Biochemist: The target is a hotdog fold thioesterase from Acetobacteraceae: MGIWKRALPPEVFAKNHAATLPALLGIRLVEWGEDYARATMPVDDRHVQPAGILHGGASVVLAETIGSVCGVMALEEGWTVVGLEVNANHLAAVPKGDSVEAVCRPLQLGRSVQVWQIEMRRGDGRLSCVSRLTTVVRQVRGG

The starting binder is a nanobody, numbered sequentially along its chain: QVQLQESGGGLVQAGGSLRLSCAASGNIYRLVRLGWYRQAPGKEREFVAAIWDTGNPTYADSVKGRFTISRDNAKNTVYLQMNSLKPEDTAVYYCASTIGDYWGQGTQVTVSS

Here is the predicted structure of the unmutated complex.
Amino acid sequence: MGIWKRALPPEVFAKNHAATLPALLGIRLVEWGEDYARATMPVDDRHVQPAGILHGGASVVLAETIGSVCGVMALEEGWTVVGLEVNANHLAAVPKGDSVEAVCRPLQLGRSVQVWQIEMRRGDGRLSCVSRLTTVVRQVRGG
Amino acid sequence: QVQLQESGGGLVQAGGSLRLSCAASGNIYRLVRLGWYRQAPGKEREFVAAIWDTGNPTYADSVKGRFTISRDNAKNTVYLQMNSLKPEDTAVYYCASTIGDYWGQGTQVTVSS
């Protein structure tokens, strides 16, 4: 499975995120390839800022979500990630009624730190946001 | 993994209509956004229209009001209804999925004056 050590089917993602911020924003994991994962987020009344276009903060939630999911999927059972830093550049407006698609790829998969790049595109294919997420690898206590 | 097959192109007089189809097969998760691009001779490929699996469409300004994109998720097929065709719509029309650069082979649309 390329860089992935665990699988997270889209239906399991949806179940795990029930009643969470990603679910509130309609974020869906839609697939992963050998070295990437994809997610989508609609742009409706929940997502817009006063000018009627996608709020940049909603894009940051999408980046944090898919980056953290990728971070966990790249680790064996017994390990997880926590977010350390996220940044974003907002490059094009996304109108209400459209959606964004995020593609997350690794920049660095270290033993203690991971860096993920997330590129988001709107319905016409234009790049709307580029984000990086830095995660810290942690061992899950238990069993 | 994904195959895209266009059909419905041809020769039509200005003001006429054509309906393009794109049959998609393979991993349905890679078909979340399907769309149409076109390339006229000597020009770069340009966006025409796309549709999300939720049914939400996006159009280039040059085709708004004349073209309608739709999809049948049960058949994994996307349609482009092209009305009020102009000679400048003449191009090879390509069906495409989003990430992964899955493209069909193209179908020729020629609009004569």
């Amino acid at each position: 499975m390329g860089i992935w050590k665990r699988a997270l089917p889209p239906e399991v993602f949806a179940k795990n995120h029930a009643a969470t911020l990603p679910a509130l924003l309609g974020i869906r994991l839609v697939e992963w390839g050998e070295d990437y994962a994809r997610a989508t987020m609609p742009v409706d009344d929940r997502h817009v800022q006063p000018a009627g276009i996608l709020h940049g903060g909603a894009s940051v939630v999408l980046a944090e979500t898919i980056g953290s999911v990728c971070g966990v999927m790249a680790l064996e059972e017994g390990w997880t990630v926590v977010g350390l830093e996220v940044n974003a550049n907002h490059l094009a407006a996304v109108p209400k009624g459209d959606s964004v698609e995020a593609v997350c790829r690794p920049l660095q998969l270290g033993r203690s730190v991971q860096v993920w790049q997330i590129e988001m595109r709107r319905g016409d294919g234009r790049l709307s946001c580029v984000s990086r997420l830095t995660t810290v690898v942690r061992q899950v206590r238990g069993g | 993994q994904v195959q895209l097959q266009e059909s419905g192109g041809g020769l039509v007089q200005a003001g006429g209509s054509l309906r393009l189809s794109c049959a998609a097969s393979g991993n349905i998760y890679r078909l979340v956004r399907l769309g149409w691009y076109r390339q006229a001779p000597g020009k770069e490929r340009e966006f025409v229209a796309a549709i999300w699996d939720t049914g939400n469409p996006t159009y280039a300004d040059s085709v708004k009001g004349r073209f309608t994109i739709s999809r049948d998720n049960a058949k994994n097929t996307v349609y482009l209804q092209m009305n009020s065709l102009k000679p400048e719509d003449t191009a090879v029309y390509y069906c495409a999925s989003t990430i992964g650069d899955y493209w069909g082979q193209g179908t020729q649309v020629t609009v004569s004056s």

Where does it sit?

Structural biologist: Against target strands bearing Arg28, Val30, Glu31, Arg38, Thr40, Gly97 to Glu101, Val103 and Arg121, and loops bearing Tyr36 and Arg122 to Gly125. Every structure and binding effect here is computed, not measured.

Biochemist: Is the nanobody with Arg33Asp and Thr58Asp predicted to bind better?

Structural biologist: No, worse, with no reliable pose. In CDR1, Arg33 hydrogen-bonds to the target's Gly123 backbone; in CDR2, Thr58 bonds to target Asp98 and rests against Asp124. New carboxylates may be repelled by those aspartates. The start remains the baseline.

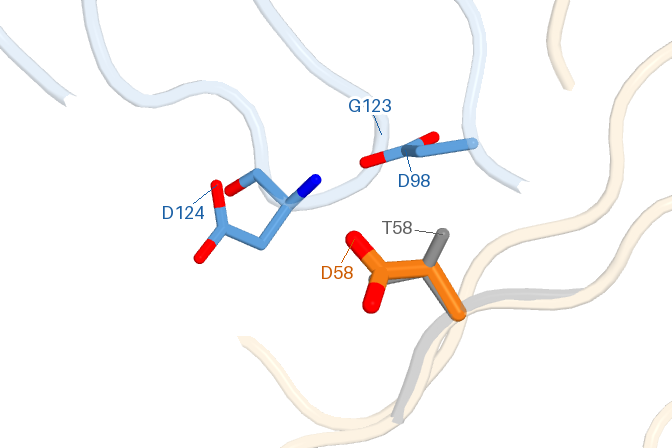
Thr58Asp overlaid on the earlier pose near target Asp98, Gly123 and Asp124, with the old side chain gray, the new orange and target residues blue. Throughout, dashed lines are the polar contacts of just the one model drawn; a bond that most other predictions lack is treated as absent in the text.

Biochemist: Does Arg33Asn alone compromise binding?

Structural biologist: No, it's a predicted improvement, and becomes the baseline. The contacts don't explain it: Asn33 only grazes target Gly123, binder Tyr29 loosens from target Val30 and Glu31, and binder Asn56 loses its hydrogen bond to the target's Gly97 backbone.

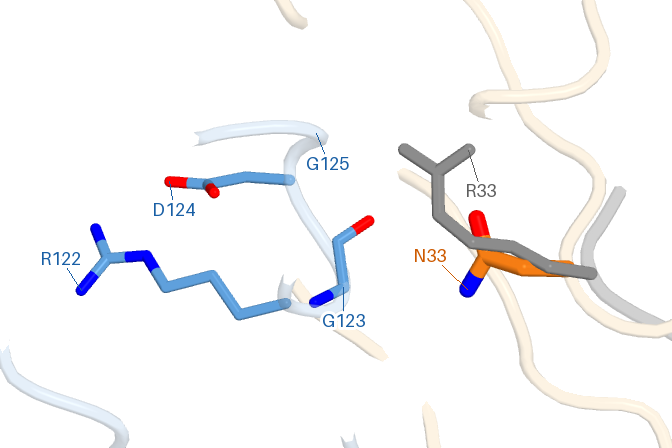
Arg33Asn beside target Arg122 to Gly125.

Biochemist: How do Asn56Leu and Thr98Asn alter the interaction?

Structural biologist: It is greatly diminished in the prediction. Leu56 in CDR2 leans on target Asp98, while CDR3 residue 98 trades packing against target Gly125 for a glancing contact with Glu101. Binder Arg30 also loses its salt bridge to target Glu31 and hydrogen bond to Tyr36, which may contribute.

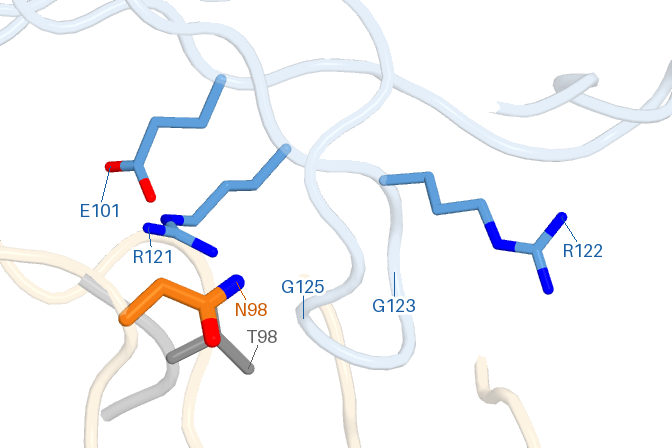
Thr98Asn near target Glu101, Arg121 and Gly125.

Biochemist: What's the binding outcome of Val32Ser with Trp52His?

Structural biologist: A large predicted reduction, with no dependable placement. Val32 in CDR1 nestles against target Val30, Thr40 and Glu101. Trp52 in CDR2 hydrogen-bonds to target Asp98 and covers Ser99 to Glu101, Arg122 and Gly123. Both replacements are smaller and more polar, so they probably bury less surface.

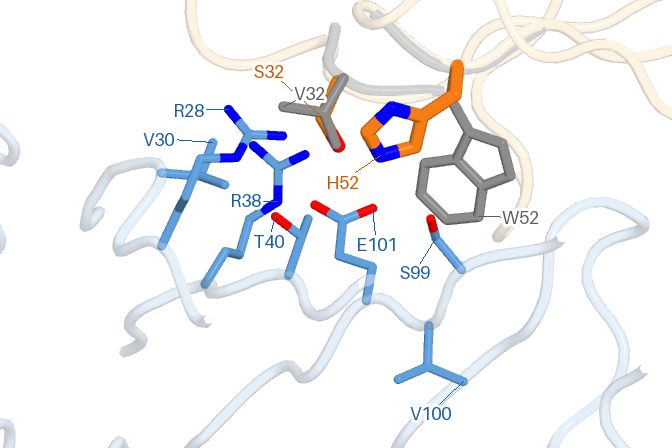
Trp52His and Val32Ser overlaid on the earlier pose near target Val30, Thr40 and Ser99 to Glu101.

Biochemist: Is binding enhanced by Asn56Pro?

Structural biologist: No, it's predicted to fall sharply, and the pose is uncertain. Asn56 only brushes target Gly97 in this baseline, so lost contact explains little. Proline restricts the backbone and may distort CDR2.

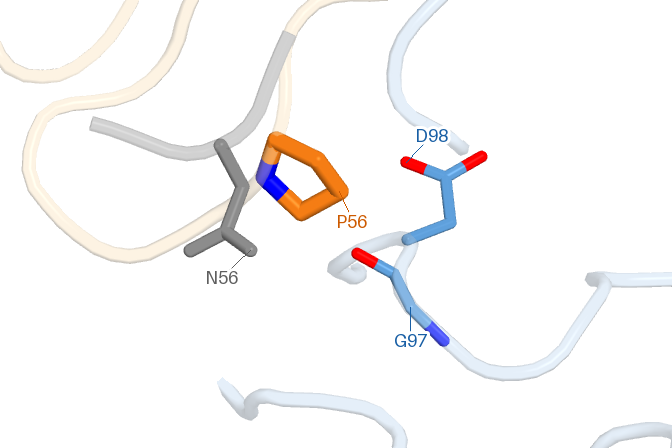
Asn56Pro beside target Gly97 and Asp98.

Biochemist: Is binding lost with Val32Asp and Thr98Lys?

Structural biologist: Yes, predicted binding declines steeply, leaving no trustworthy pose. Aspartate would put negative charge beside target Glu101, and lysine is long for threonine's spot against target Gly125. Either could be responsible.

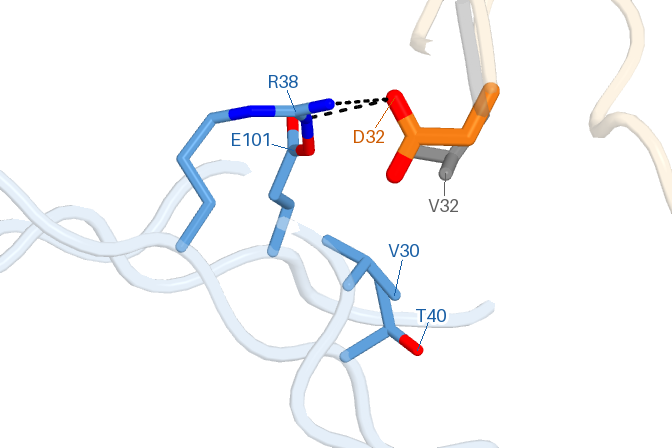
Val32Asp among target Val30, Arg38, Thr40 and Glu101.

Biochemist: Is the design with Asp53Thr and Ile99Pro predicted to be the better binder?

Structural biologist: No, far worse, and it can't be placed with confidence. Threonine cannot keep the salt bridge from CDR2's Asp53 to target Arg28. Proline may bend CDR3 where Ile99 lies against target Glu101 and Arg121.

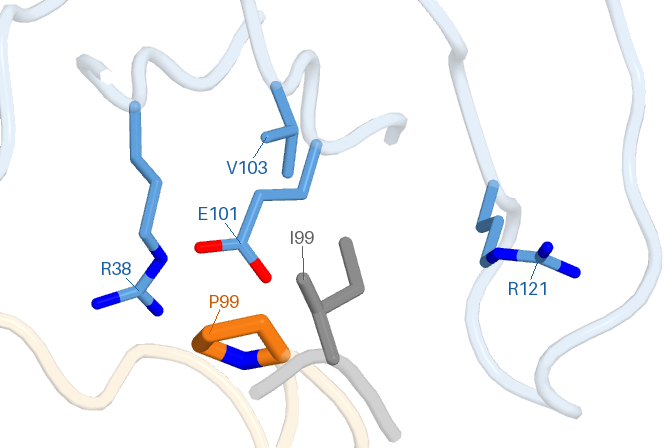
Ile99Pro overlaid on the earlier pose near target Glu101, Val103 and Arg121.

Biochemist: Does Ala50Arg compromise binding relative to the baseline?

Structural biologist: Yes, severely in the prediction, with no convincing pose. Ala50 in CDR2 just reaches target Gly123, and a long, charged side chain probably lacks room against that loop.

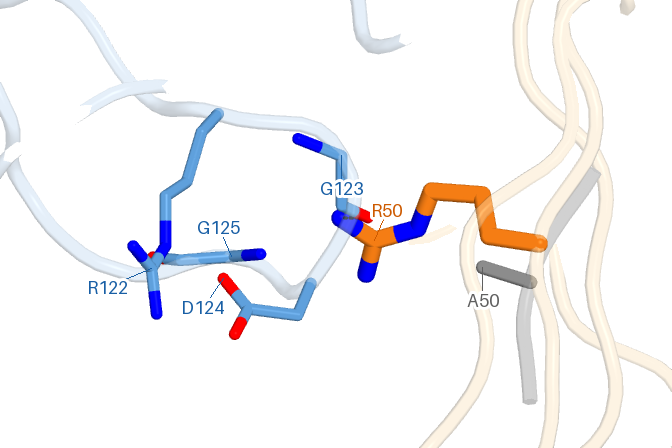
Ala50Arg beside target Arg122 to Gly125.

Biochemist: What do Arg30Asp and Trp52Phe do to the interaction?

Structural biologist: They are predicted to weaken it greatly, and the placement is unresolved. Reversing the charge at CDR1 position 30 would turn the attraction to target Glu31 into repulsion. Phenylalanine stays aromatic but lacks tryptophan's ring NH for bonding to target Asp98.

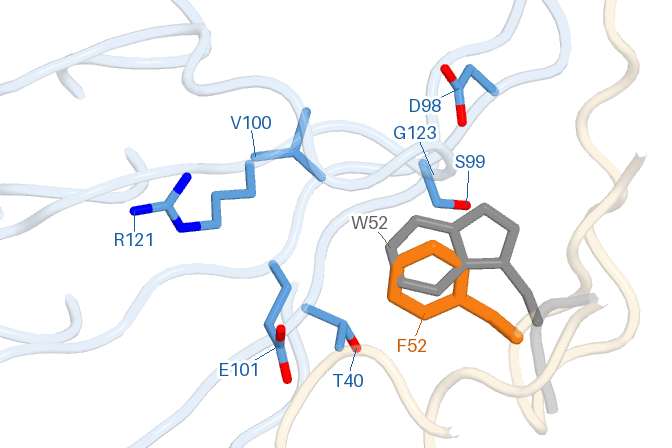
Trp52Phe near target Asp98 to Glu101 and Gly123.

Biochemist: What's the outcome of Tyr29Phe with Val32Ile?

Structural biologist: A large drop in predicted binding. Tyr29 in CDR1 skims target Val30, Glu31 and Arg38, whereas phenylalanine makes no lasting contact. Ile32 still meets target Val30 but loses Thr40 and Glu101, perhaps because its extra carbon fits poorly.

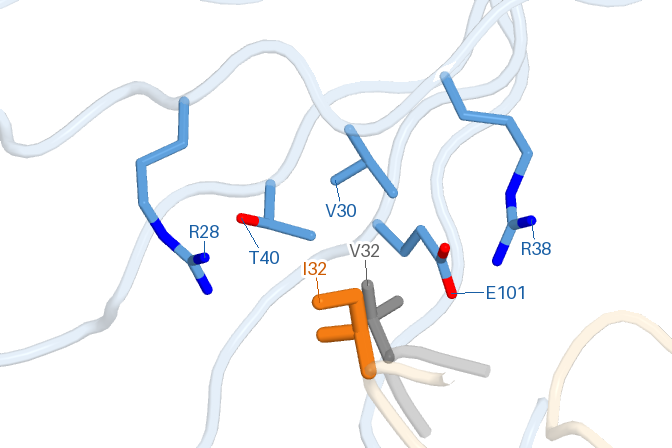
Val32Ile among target Val30, Arg38, Thr40 and Glu101.

Biochemist: Do Val32Thr and Gly100Leu enhance binding?

Structural biologist: Yes, in the prediction, and both join the baseline. Threonine has valine's shape and keeps the packing against target Val30 and Thr40, while adding hydrogen bonds to Arg38 and Glu101. In CDR3, Leu100 lies against target Arg38, where glycine made no stable contact. Either mutation, or both, could supply the gain.

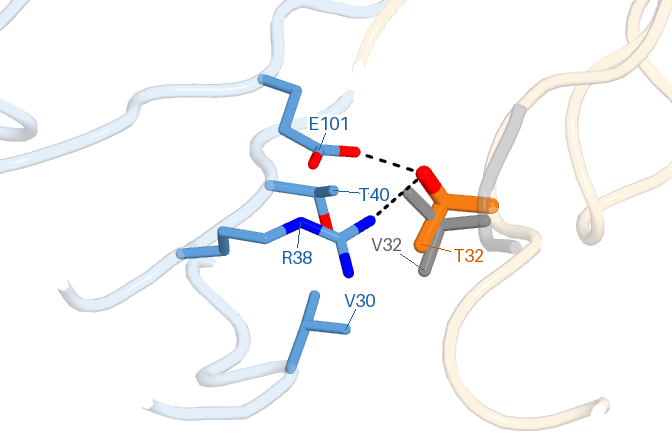
Val32Thr among target Val30, Arg38, Thr40 and Glu101.

Biochemist: Is binding lost with Asn56Tyr?

Structural biologist: Yes, it's expected to decline. In this baseline, Asn56 again hydrogen-bonds to the target's Gly97 backbone. Tyrosine swaps that bond for packing against Gly97 and Asp98, apparently a poor exchange.

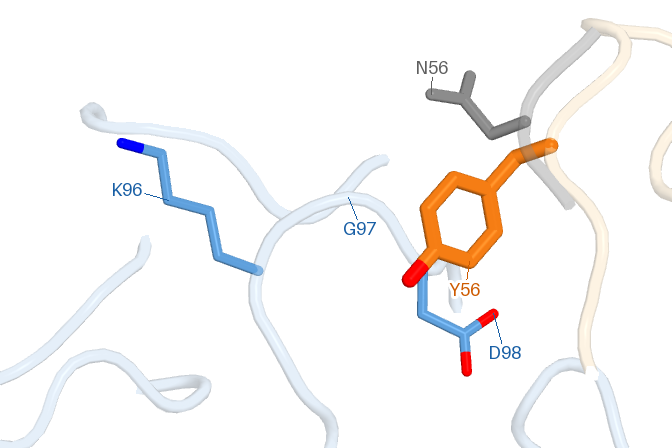
Asn56Tyr beside target Lys96, Gly97 and Asp98.

Biochemist: Is the Trp52Pro design predicted to bind better?

Structural biologist: No, much worse, with no credible pose. Proline can neither bond to target Asp98 nor span the surface from Ser99 to Gly123 as tryptophan does, and it may also reshape CDR2.

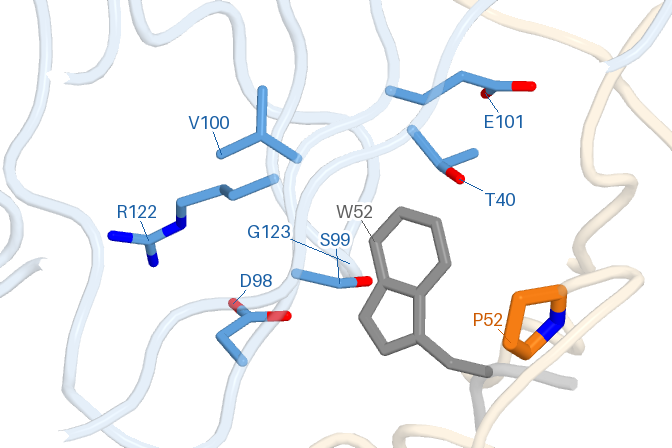
Trp52Pro near target Asp98 to Glu101, Arg122 and Gly123.

Biochemist: Do Arg30Gln and Trp52Ser compromise binding?

Structural biologist: Yes, the computed loss is large and the pose doubtful. Glutamine removes a like charge near target Arg38, but also the salt bridge to Glu31. Serine would leave tryptophan's footprint mostly empty, and every replacement at 52 is consistent with needing that broad ring.

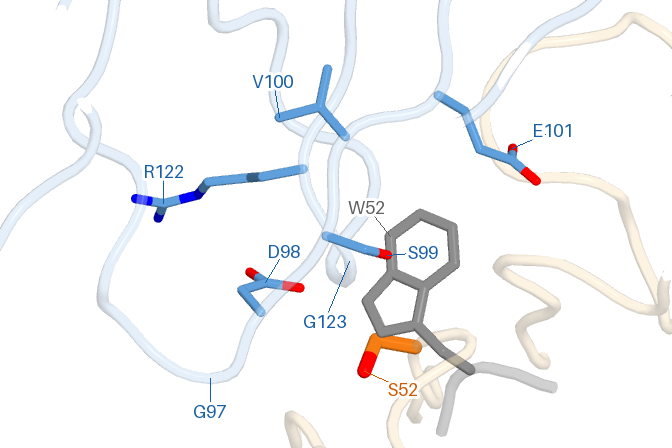
Trp52Ser near target Asp98 to Glu101, Arg122 and Gly123.

Biochemist: How do Thr58Ile and Ile99Val alter the interaction?

Structural biologist: It is predicted to be enhanced, and both are kept. Thr58 has only light contact with target Asp98, Gly123 and Asp124, whereas isoleucine settles against Asp98. Val99 retains isoleucine's contacts with target Glu101 and Arg121. Firmer packing at 58 may help, though neither mutation appears alone.

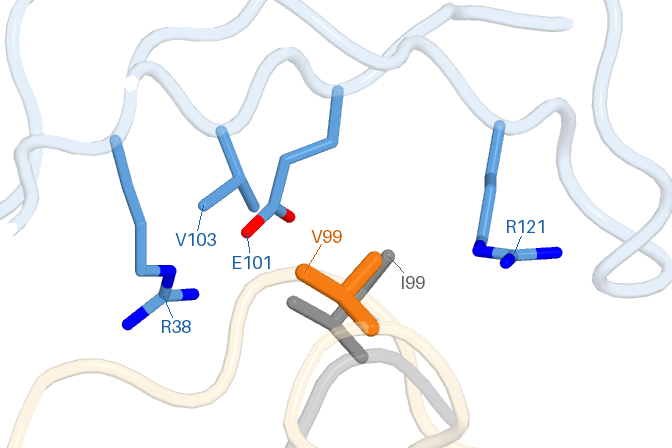
Ile99Val near target Arg38, Glu101, Val103 and Arg121.

Biochemist: Which design is best overall?

Structural biologist: This one, carrying Val32Thr, Arg33Asn, Thr58Ile, Ile99Val and Gly100Leu: QVQLQESGGGLVQAGGSLRLSCAASGNIYRLTNLGWYRQAPGKEREFVAAIWDTGNPIYADSVKGRFTISRDNAKNTVYLQMNSLKPEDTAVYYCASTVLDYWGQGTQVTVSS

It is predicted to bind far better than the start, with moderate confidence in the interface.

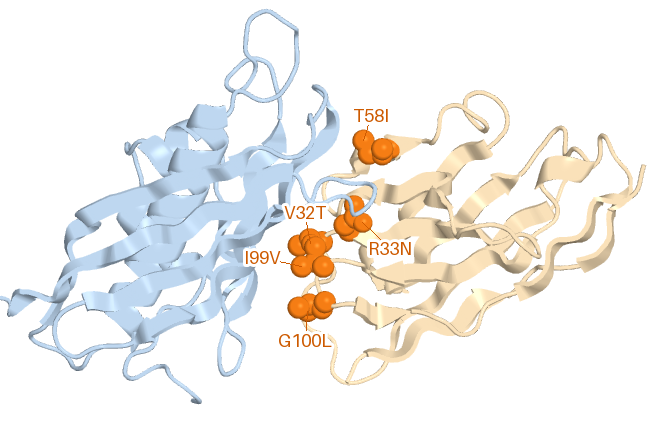
The final complex, with the target pale blue, the binder pale orange and side chains that differ from the start as orange spheres.

Biochemist: So what does this target want from a binder?

Structural biologist: The predictions favor tryptophan at 52, covering the target's Ser99 to Glu101 strand and bonding to Asp98. Around it they favor compact polar side chains: Thr32 bonding to target Arg38 and Glu101, Asp53 pairing with Arg28, and Asn33 and Asn56 reaching the backbones of target Gly123 and Gly97 in the final model. Binder Arg30 keeps a backbone bond to target Arg38, while framework Tyr37 and Phe47 meet target Asp124.

Aliphatic side chains appear to suit the remaining spots: Ile58 against target Asp98, Val99 against Glu101 and Arg121, and Leu100 against Tyr36 and Arg38. The predictions disfavor shrinking Trp52, arginine at 50, and proline or tyrosine at 56. Less certainly, since those mutations came in pairs, they argue against removing the charge at 30 or 53, proline at 99, and new aspartates facing the target's acidic residues.